# A minibinder against a fungal protein kinase domain

The target is a protein containing a kinase domain, from the Boletales, an order of mushroom-forming fungi. The binding site is made mostly of loops, with a helix along one side, and mixes aliphatic and aromatic side chains with several arginines.

Target sequence: MPEAGSWLTSLKNPNDKLWCVTKQLFEGIDFMHSLGVAHLDIKPGNILVPHHGGRLSIIDYNRAVRITNGRGSFRGVVGTEGYMAPEVAARSGLWNAICADLWSTGKTLKELCMRCDSSAPGREALLAISRRLMNTKPADRPKMSEVLLSMSQFENANLGTVQ

The starting design, an 81-residue minibinder, approaches the site with its strands and their connecting loops.

Starting sequence: MKARAVDEKGKVSYYDVLSIEIEKLAPNFWEIRVKVRDLETGKIATAVNLGFYFFVMSYNFGANLIEDDELTSVDFEILKD

The two are predicted to dock like this:
């Protein structure tokens, strides 16, 4: 198993939990972004879904940065190969830390969706969200607050088909 | 007070510690910022770590070292001498 210690990849019955776990992940990321914090290492190995109840946790803030007074862009390569936004991995200039997190979130979401099949309620909507988060143009990636709003709108239009 | 950083390639760098700031961002969520001067280049950088629960009691932690908007992931240690 290449993800030793990752609980997201050991999620029992992922088809049944896809929407709920994804919403909790997005809520956690939205909360940290609202504090002006970019995680910069979002990946399945840093996400714990407790087996005995309780809410999802995003862990390992050793690479996180604080965004203050418009200073949200940085240089350098930070994060884990395969989950770094393309502009971060390219080493080609300044990149926005919030936008980098959004891409990594999209990659993580895509991988979770790939562990599910067509019986998972809301899977296609989440794949569409993952594509928006993984936009090659960083500025076009939706903020987590916008993503959560779109999930709520989907829930209202599709009562009884997700949860 | 001195500090040592080891990057992911194993390069070791040493610093004078200029200040340490600790800020509570939310319940059980803290940021530590250690402002340093590189002993070799004289350049100013800041080592930052964020986390829940335990970071304020550690002299050794993973960090981003920030210099002129450049982030370098390091193992950072505040040396007791």
């Amino acid at each position: 198993m290449p993800e030793a210690g990752s609980w997201l990849t050991s999620l029992k019955n992922p088809n049944d939990k896809l929407w709920c776990v994804t919403k909790q992940l997005f809520e956690g990321i939205d909360f940290m972004h609202s504090l002006g914090v970019a995680h910069l290492d979002i990946k399945p190995g840093n996400i714990l879904v407790p087996h005995h109840g309780g809410r999802l946790s995003i862990i390992d803030y050793n690479r996180a940065v604080r965004i203050t007074n418009g200073r949200g862009s940085f240089r350098g390569v930070v994060g884990t190969e395969g989950y770094m936004a393309p502009e971060v991995a390219a080493r080609s200039g300044l990149w926005n830390a919030i936008c980098a997190d959004l891409w990594s979130t999209g990659k993580t979401l895509k991988e979770l969706c790939m562990r599910c099949d067509s019986s998972a309620p809301g899977r296609e909507a989440l794949l569409a969200i993952s594509r928006r988060l993984m936009n090659t143009k960083p500025a076009d990636r939706p903020k987590m607050s916008e993503v959560l709003l779109s999930m709520s709108q989907f829930e209202n239009a599709n009562l009884g088909t997700v949860q | 007070m001195k500090a040592r950083a080891v990057d992911e390639k194993g390069k070791v760098s040493y610093y004078d510690v200029l200040s340490i700031e600790i800020e509570k961002l939310a319940p059980n969520f803290w940021e530590i910022r250690v402002k340093v001067r590189d002993l070799e280049t004289g350049k100013i950088a800041t080592a930052v770590n964020l986390g829940f629960y335990f970071f304020v009691m550690s002299y050794n932690f993973g960090a981003n070292l920030i210099e002129d908007d450049e982030l370098t992931s390091v193992d950072f240690e505040i040396l007791k001498d």

All structures, and the effect of every sequence change, are inferred by computation rather than measured. Each variant is compared with the running best, initially the starting design, and an edit is carried forward only if it improves on that design.

## The Tyr61 edge and the backbone pairing

The first variant, F52R, replaces a binder loop residue that rests against the target's Tyr61. After the edit, the binder is predicted to hold on about as tightly as the running best does. Arg52 finds no lasting partner, while the binder's Ala26 gains contact with the target's Phe31. The ring at position 52 appears replaceable, at least by a long side chain.

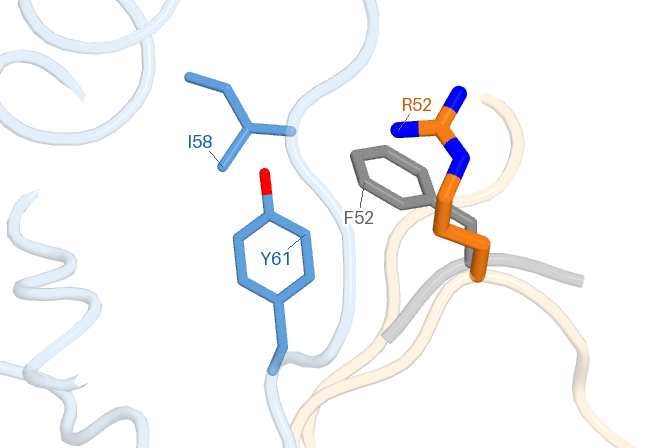
Close-up of F52R with the target's Ile58 and Tyr61, showing the old side chain in gray, the new one in orange and target residues in blue. Dashes in these pictures mark polar contacts in a single prediction; a bond that most other predictions lack is treated as absent in the text.

L71F alters a leucine on the binder's sixth strand that nestles among the target's Val65, Phe74, Val78 and Trp95 and makes backbone hydrogen bonding with Arg75. Predicted affinity turns out far lower. The binder can no longer be placed with confidence. Phenylalanine is also hydrophobic, so the likely problem is shape: a broad, rigid ring may not fit where a branched chain does.

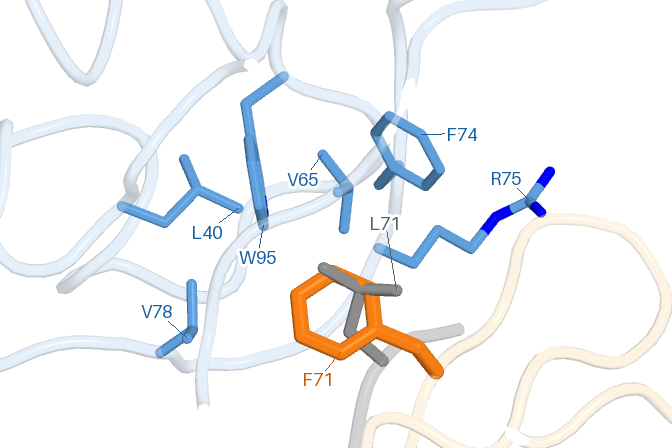
L71F with the target's Leu40, Val65, Phe74, Arg75, Val78 and Trp95.

N49E changes a fourth-strand asparagine that hydrogen-bonds to the target's Asn62. Taken on its own, the edit appears binding-neutral in the prediction. Glu49 only grazes Asn62, and the binder's Asn64 gains a hydrogen bond to the backbone of the target's Ala64. The original bond is probably either minor or compensated.

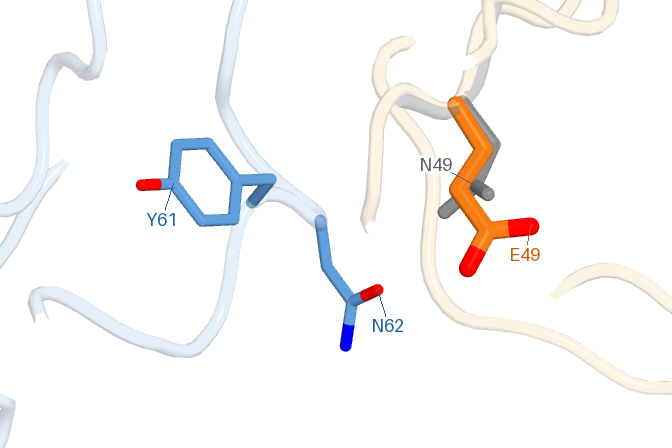
N49E beside the target's Tyr61 and Asn62.

## The central strands and the loops around them

L50S replaces the next residue along the strand, which lies against the target's Val37, Ala64 and Val65. The edit renders the binder far less sticky in the model. No reliable arrangement of the complex emerges. A small, polar serine presumably cannot shield this nonpolar patch from water as leucine does.

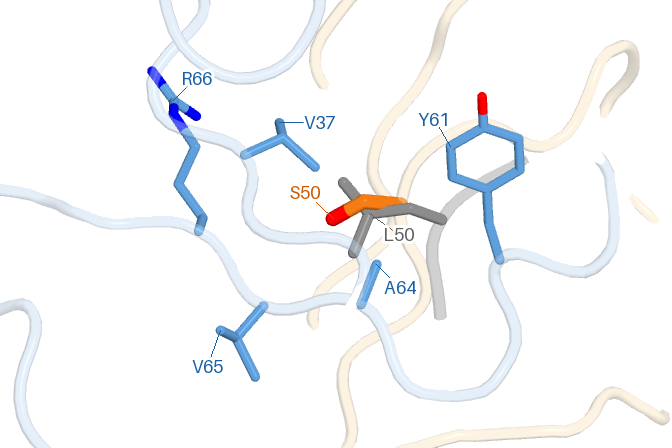
L50S with the target's Val37, Tyr61, Ala64, Val65 and Arg66.

E8S changes a binder loop glutamate that forms a salt bridge with the target's Arg63. The variant is expected to grip about as tightly as the running best. Ser8 has no steady contact, and the binder's Asn64 again bonds to the backbone of the target's Ala64. Salt bridges open to water often contribute little, which may be the case here.

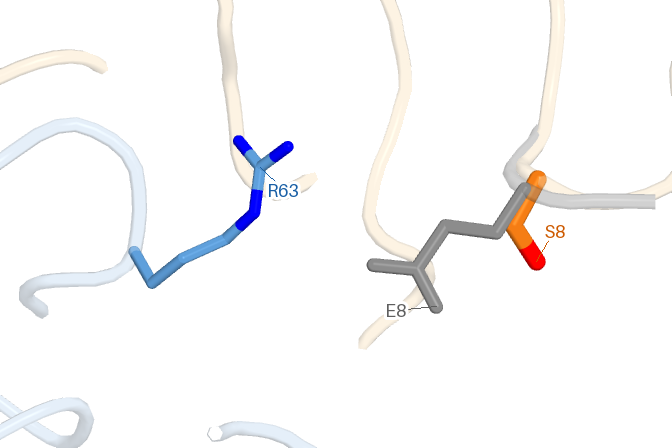
E8S and the target's Arg63.

F52Y adds a hydroxyl to the binder ring that leans on the target's Tyr61. Computed affinity is essentially unchanged. Tyr52 keeps no regular contact with the target, suggesting again that this particular ring contact is dispensable.

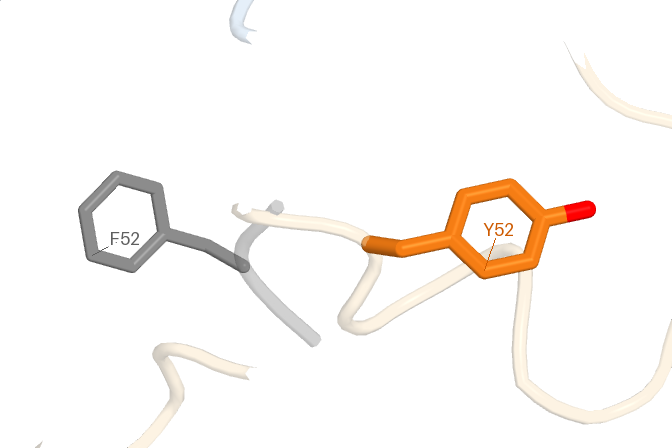
F52Y, with the old binder laid onto the new pose and no target residue close enough to be drawn.

V48W enlarges a fourth-strand valine that only brushes the target's Asn62 and Ala64. On its own, the edit is predicted to disfavor binding strongly. The binder's placement becomes uncertain. Light contact need not mean spare room, and the bulky indole may hold the two surfaces apart.

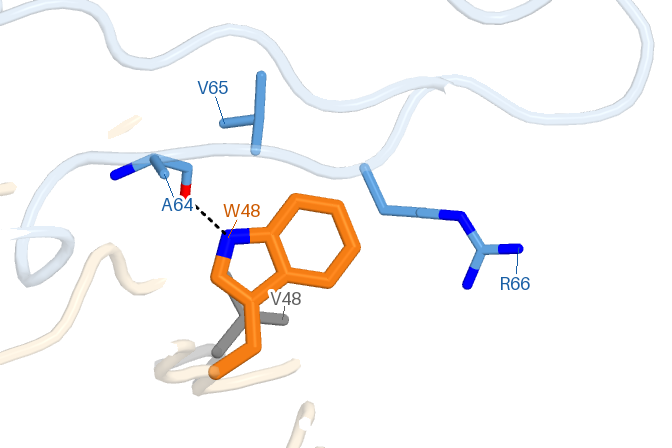
V48W with the target's Ala64, Val65 and Arg66.

F29H concerns a third-strand ring that sits against the target's Leu35, Val37 and Tyr61. The modelled binder becomes far less sticky. It settles into no trustworthy position. Histidine is still aromatic, but it is smaller and carries polar nitrogens, so this patch probably needs a nonpolar surface as well as a flat one.

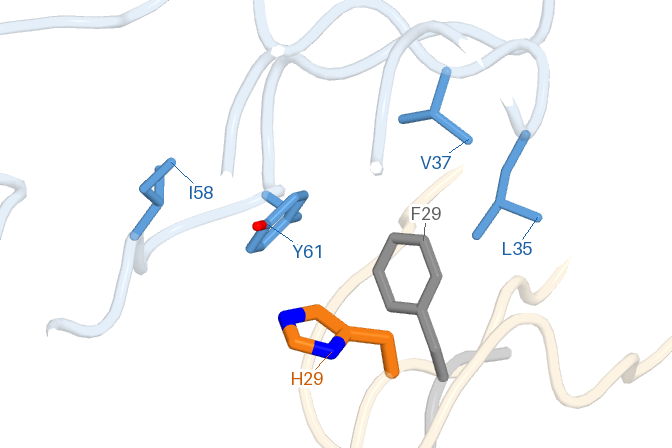
F29H with the target's Leu35, Val37, Ile58 and Tyr61.

L71N returns to the binder leucine lodged among the target's Val65, Phe74, Val78 and Trp95. After this edit, the predicted hold is far looser than that of the running best. Again there is no dependable pose. Asparagine resembles leucine in outline but is polar, so together with L71F it suggests that the pocket selects for both shape and hydrophobicity.

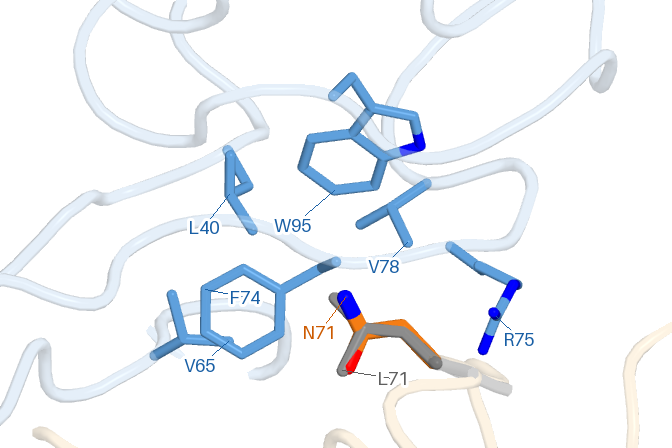
L71N with the target's Leu40, Val65, Phe74, Arg75, Val78 and Trp95.

## The binder's helix and the loop before it

F54D places an acid in the binder's helix, replacing a phenylalanine with no steady target contact. Predicted affinity turns out higher, and this variant becomes the running best. Asp54 also stays clear of the target, although the binder's distant Asp69 now touches the target's Leu94. The contacts do not readily explain the gain, which may reflect an indirect change in how the binder sits.

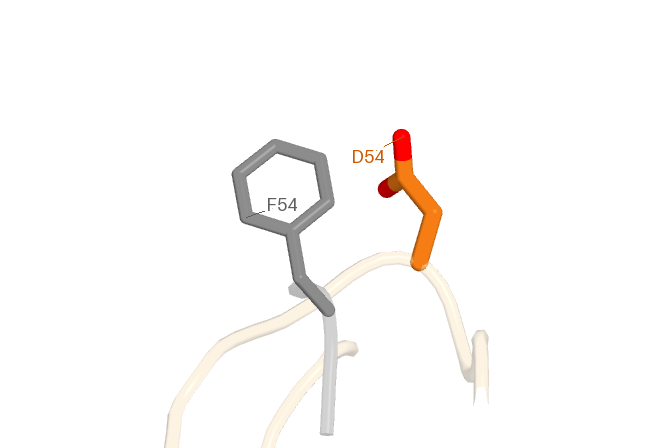
F54D, with the old binder laid onto the new pose and no target residue near enough to be drawn.

With Asp54 in place, F52S shrinks the loop residue that rests on the target's Tyr61. In the prediction, this edit appears to disfavor binding. Ser52 makes no lasting contact. Lost contact alone cannot be the reason, since arginine and tyrosine lose it too without penalty, though both are larger and were tried before F54D.

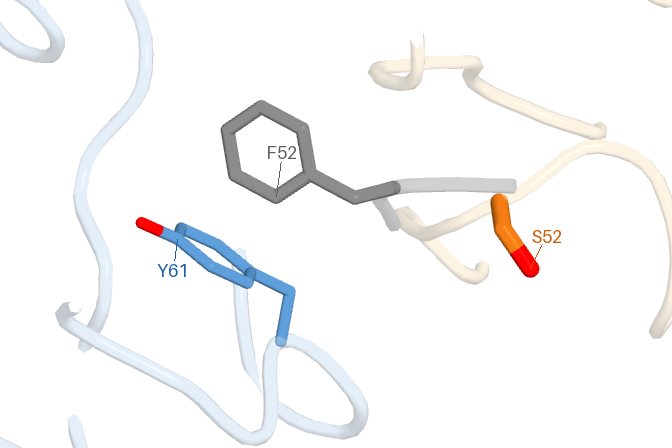
F52S and the target's Tyr61.

F52H puts a smaller, more polar ring in place of the same phenylalanine against the target's Tyr61. It leaves the binder less sticky in the model. His52 only skims the tyrosine. In this background, phenylalanine may cover the edge of the site in a way that smaller polar residues cannot.

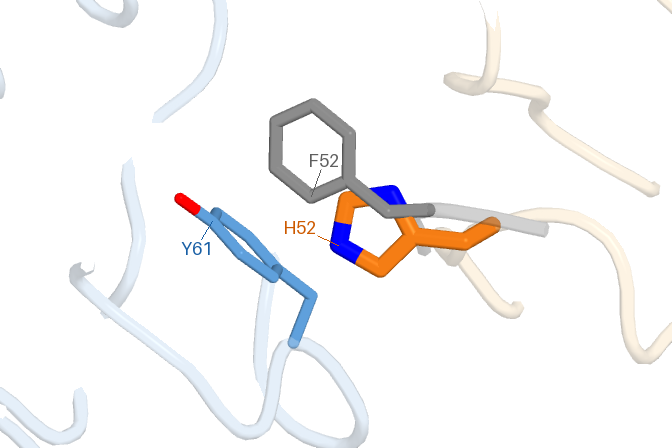
F52H and the target's Tyr61.

## Around Arg66 and out to the periphery

L25E puts a negative charge on the binder's second strand, where leucine lies against the target's Arg66. The variant is predicted to hold on far more loosely than the running best. No confident docking remains. An acid beside an arginine looks complementary, but the arginine's stem is nonpolar and may be better served by leucine.

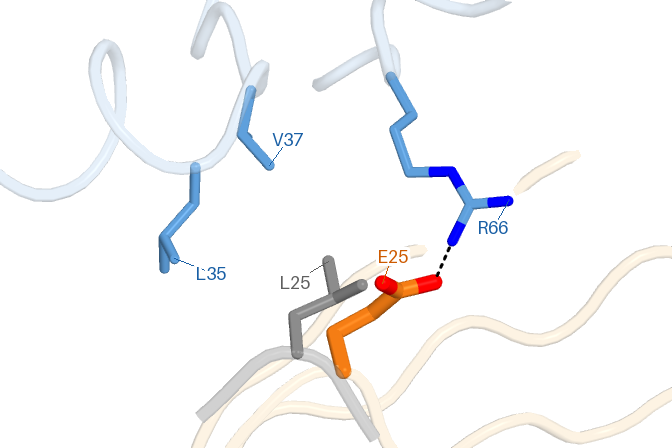
L25E with the target's Leu35, Val37 and Arg66.

L50F enlarges the binder leucine that covers the target's Val37, Ala64 and Val65. Computed affinity comes out higher, making F54D+L50F the running best. Phe50 keeps those contacts and extends to Tyr61 and Arg66. The binder's Asn64 also gains backbone hydrogen bonding with the target's Asn62, and its Asp69 forms a salt bridge with the target's Arg75. Unlike the pocket around position 71, this patch seems to have room for a ring, which probably buries more nonpolar surface.

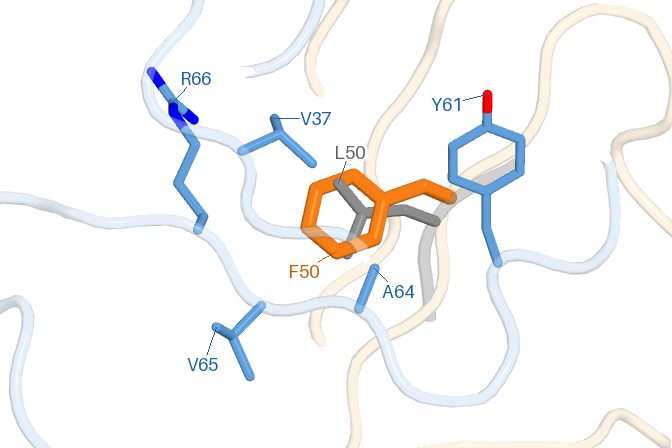
L50F with the target's Val37, Tyr61, Ala64, Val65 and Arg66.

K11N changes a second-strand lysine with no regular partner on the target. By itself, the edit is predicted to be binding-neutral. Asn11 likewise makes no steady contact, while the binder's Asp69 switches its salt bridge from the target's Arg75 to Arg71. Those pairings seem roughly interchangeable.

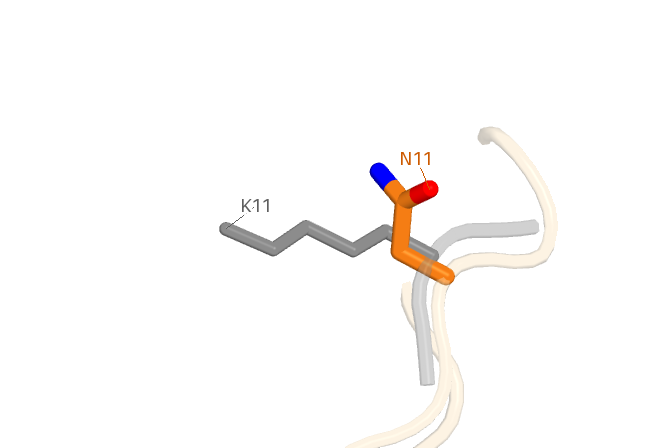
K11N, with no target residue close enough to be drawn.

K9N replaces a binder loop lysine that also lacks a steady target contact. The modelled binder is no more or less sticky. Asn9 gains no partner, consistent with a position outside the interface.

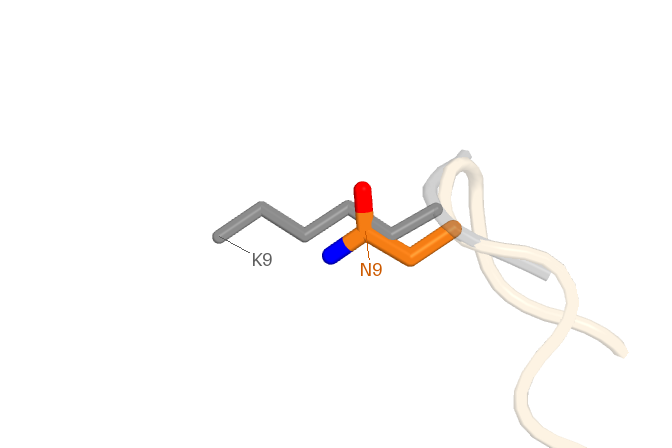
K9N, with no target residue within drawing range.

L25E is now tried with Phe50 present, again replacing the leucine against the target's Arg66. The expected grip is far looser than that of the running best. This time Glu25 does form a salt bridge with Arg66, but the charge pair apparently cannot repay the loss of nonpolar packing. The binder's Glu23 and Glu31 already pair with that arginine in the starting design, so another acid may add little.

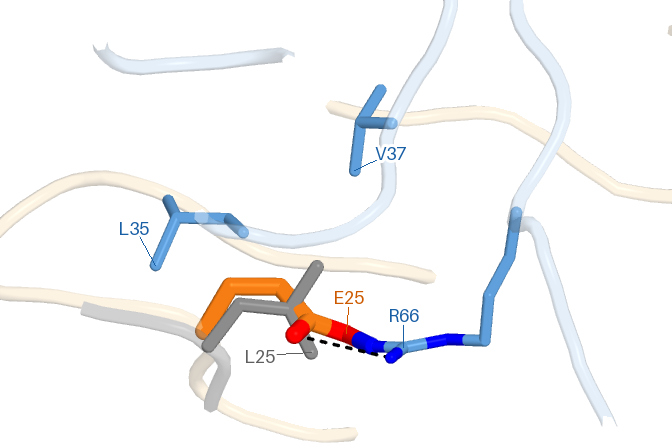
L25E in the Phe50 background, with the target's Leu35, Val37 and Arg66.

F52S is also revisited in this background, where the binder's Phe52 no longer touches the target consistently. Predicted affinity turns out higher, and the edit is kept. Ser52 has no steady contact, and the binder's Asn64 loses a hydrogen bond to the backbone of the target's Ala64, so the contacts do not explain the improvement. One possibility is that Phe50 has taken over the packing against the target's Tyr61, leaving the ring at position 52 redundant or crowded. That would fit the same edit being unfavorable beside Leu50.

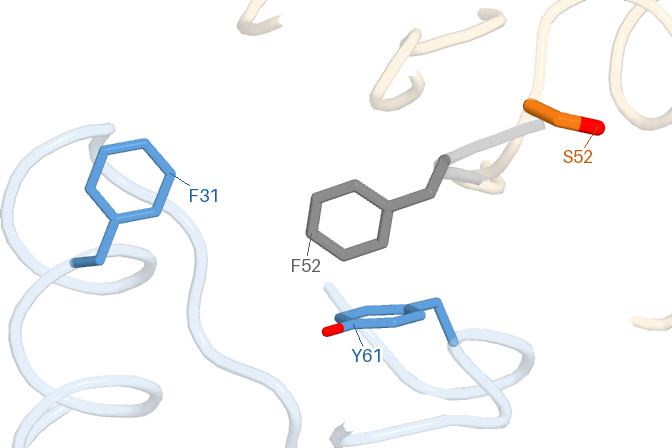
F52S in the Phe50 background, with the target's Phe31 and Tyr61.

## The assembled interface

The best design overall is L50F+F52S+F54D. It is predicted to bind far better than the starting design, and its interface is modelled with confidence.

Final sequence: MKARAVDEKGKVSYYDVLSIEIEKLAPNFWEIRVKVRDLETGKIATAVNFGSYDFVMSYNFGANLIEDDELTSVDFEILKD

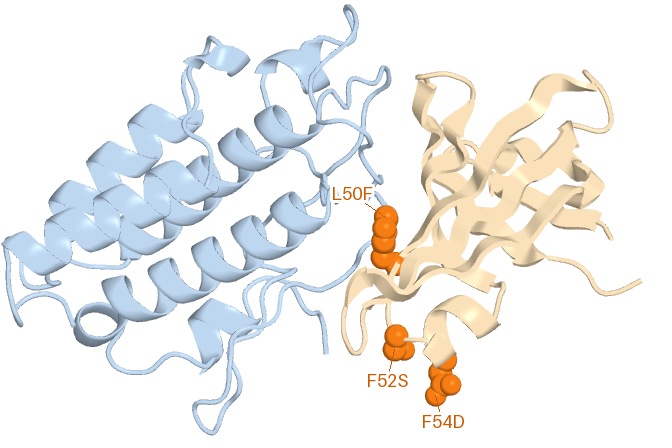
The whole final complex, with the target in pale blue, the binder in pale orange and the side chains that differ from the start as orange spheres.

The predictions favor a binder anchored by well-fitted hydrophobic side chains. Phenylalanines at binder positions 29 and 50 cover the target surface formed by Leu35, Val37, Tyr61, Ala64 and Val65. Leucine at 25 lies against the target's Arg66, and leucine at 71 fills the pocket of Val65, Phe74, Val78 and Trp95, beside backbone pairing with the target's Arg75.

Away from these anchors, the predictions favor aspartate at binder position 54, and serine at 52 only once Phe50 is present. Positions 8, 9, 11 and 49 tolerate the polar replacements tried. What the predictions warn against is a large residue at 48, a ring at 71, and polar or charged groups at 25, 29, 50 or 71, even where a salt bridge is on offer.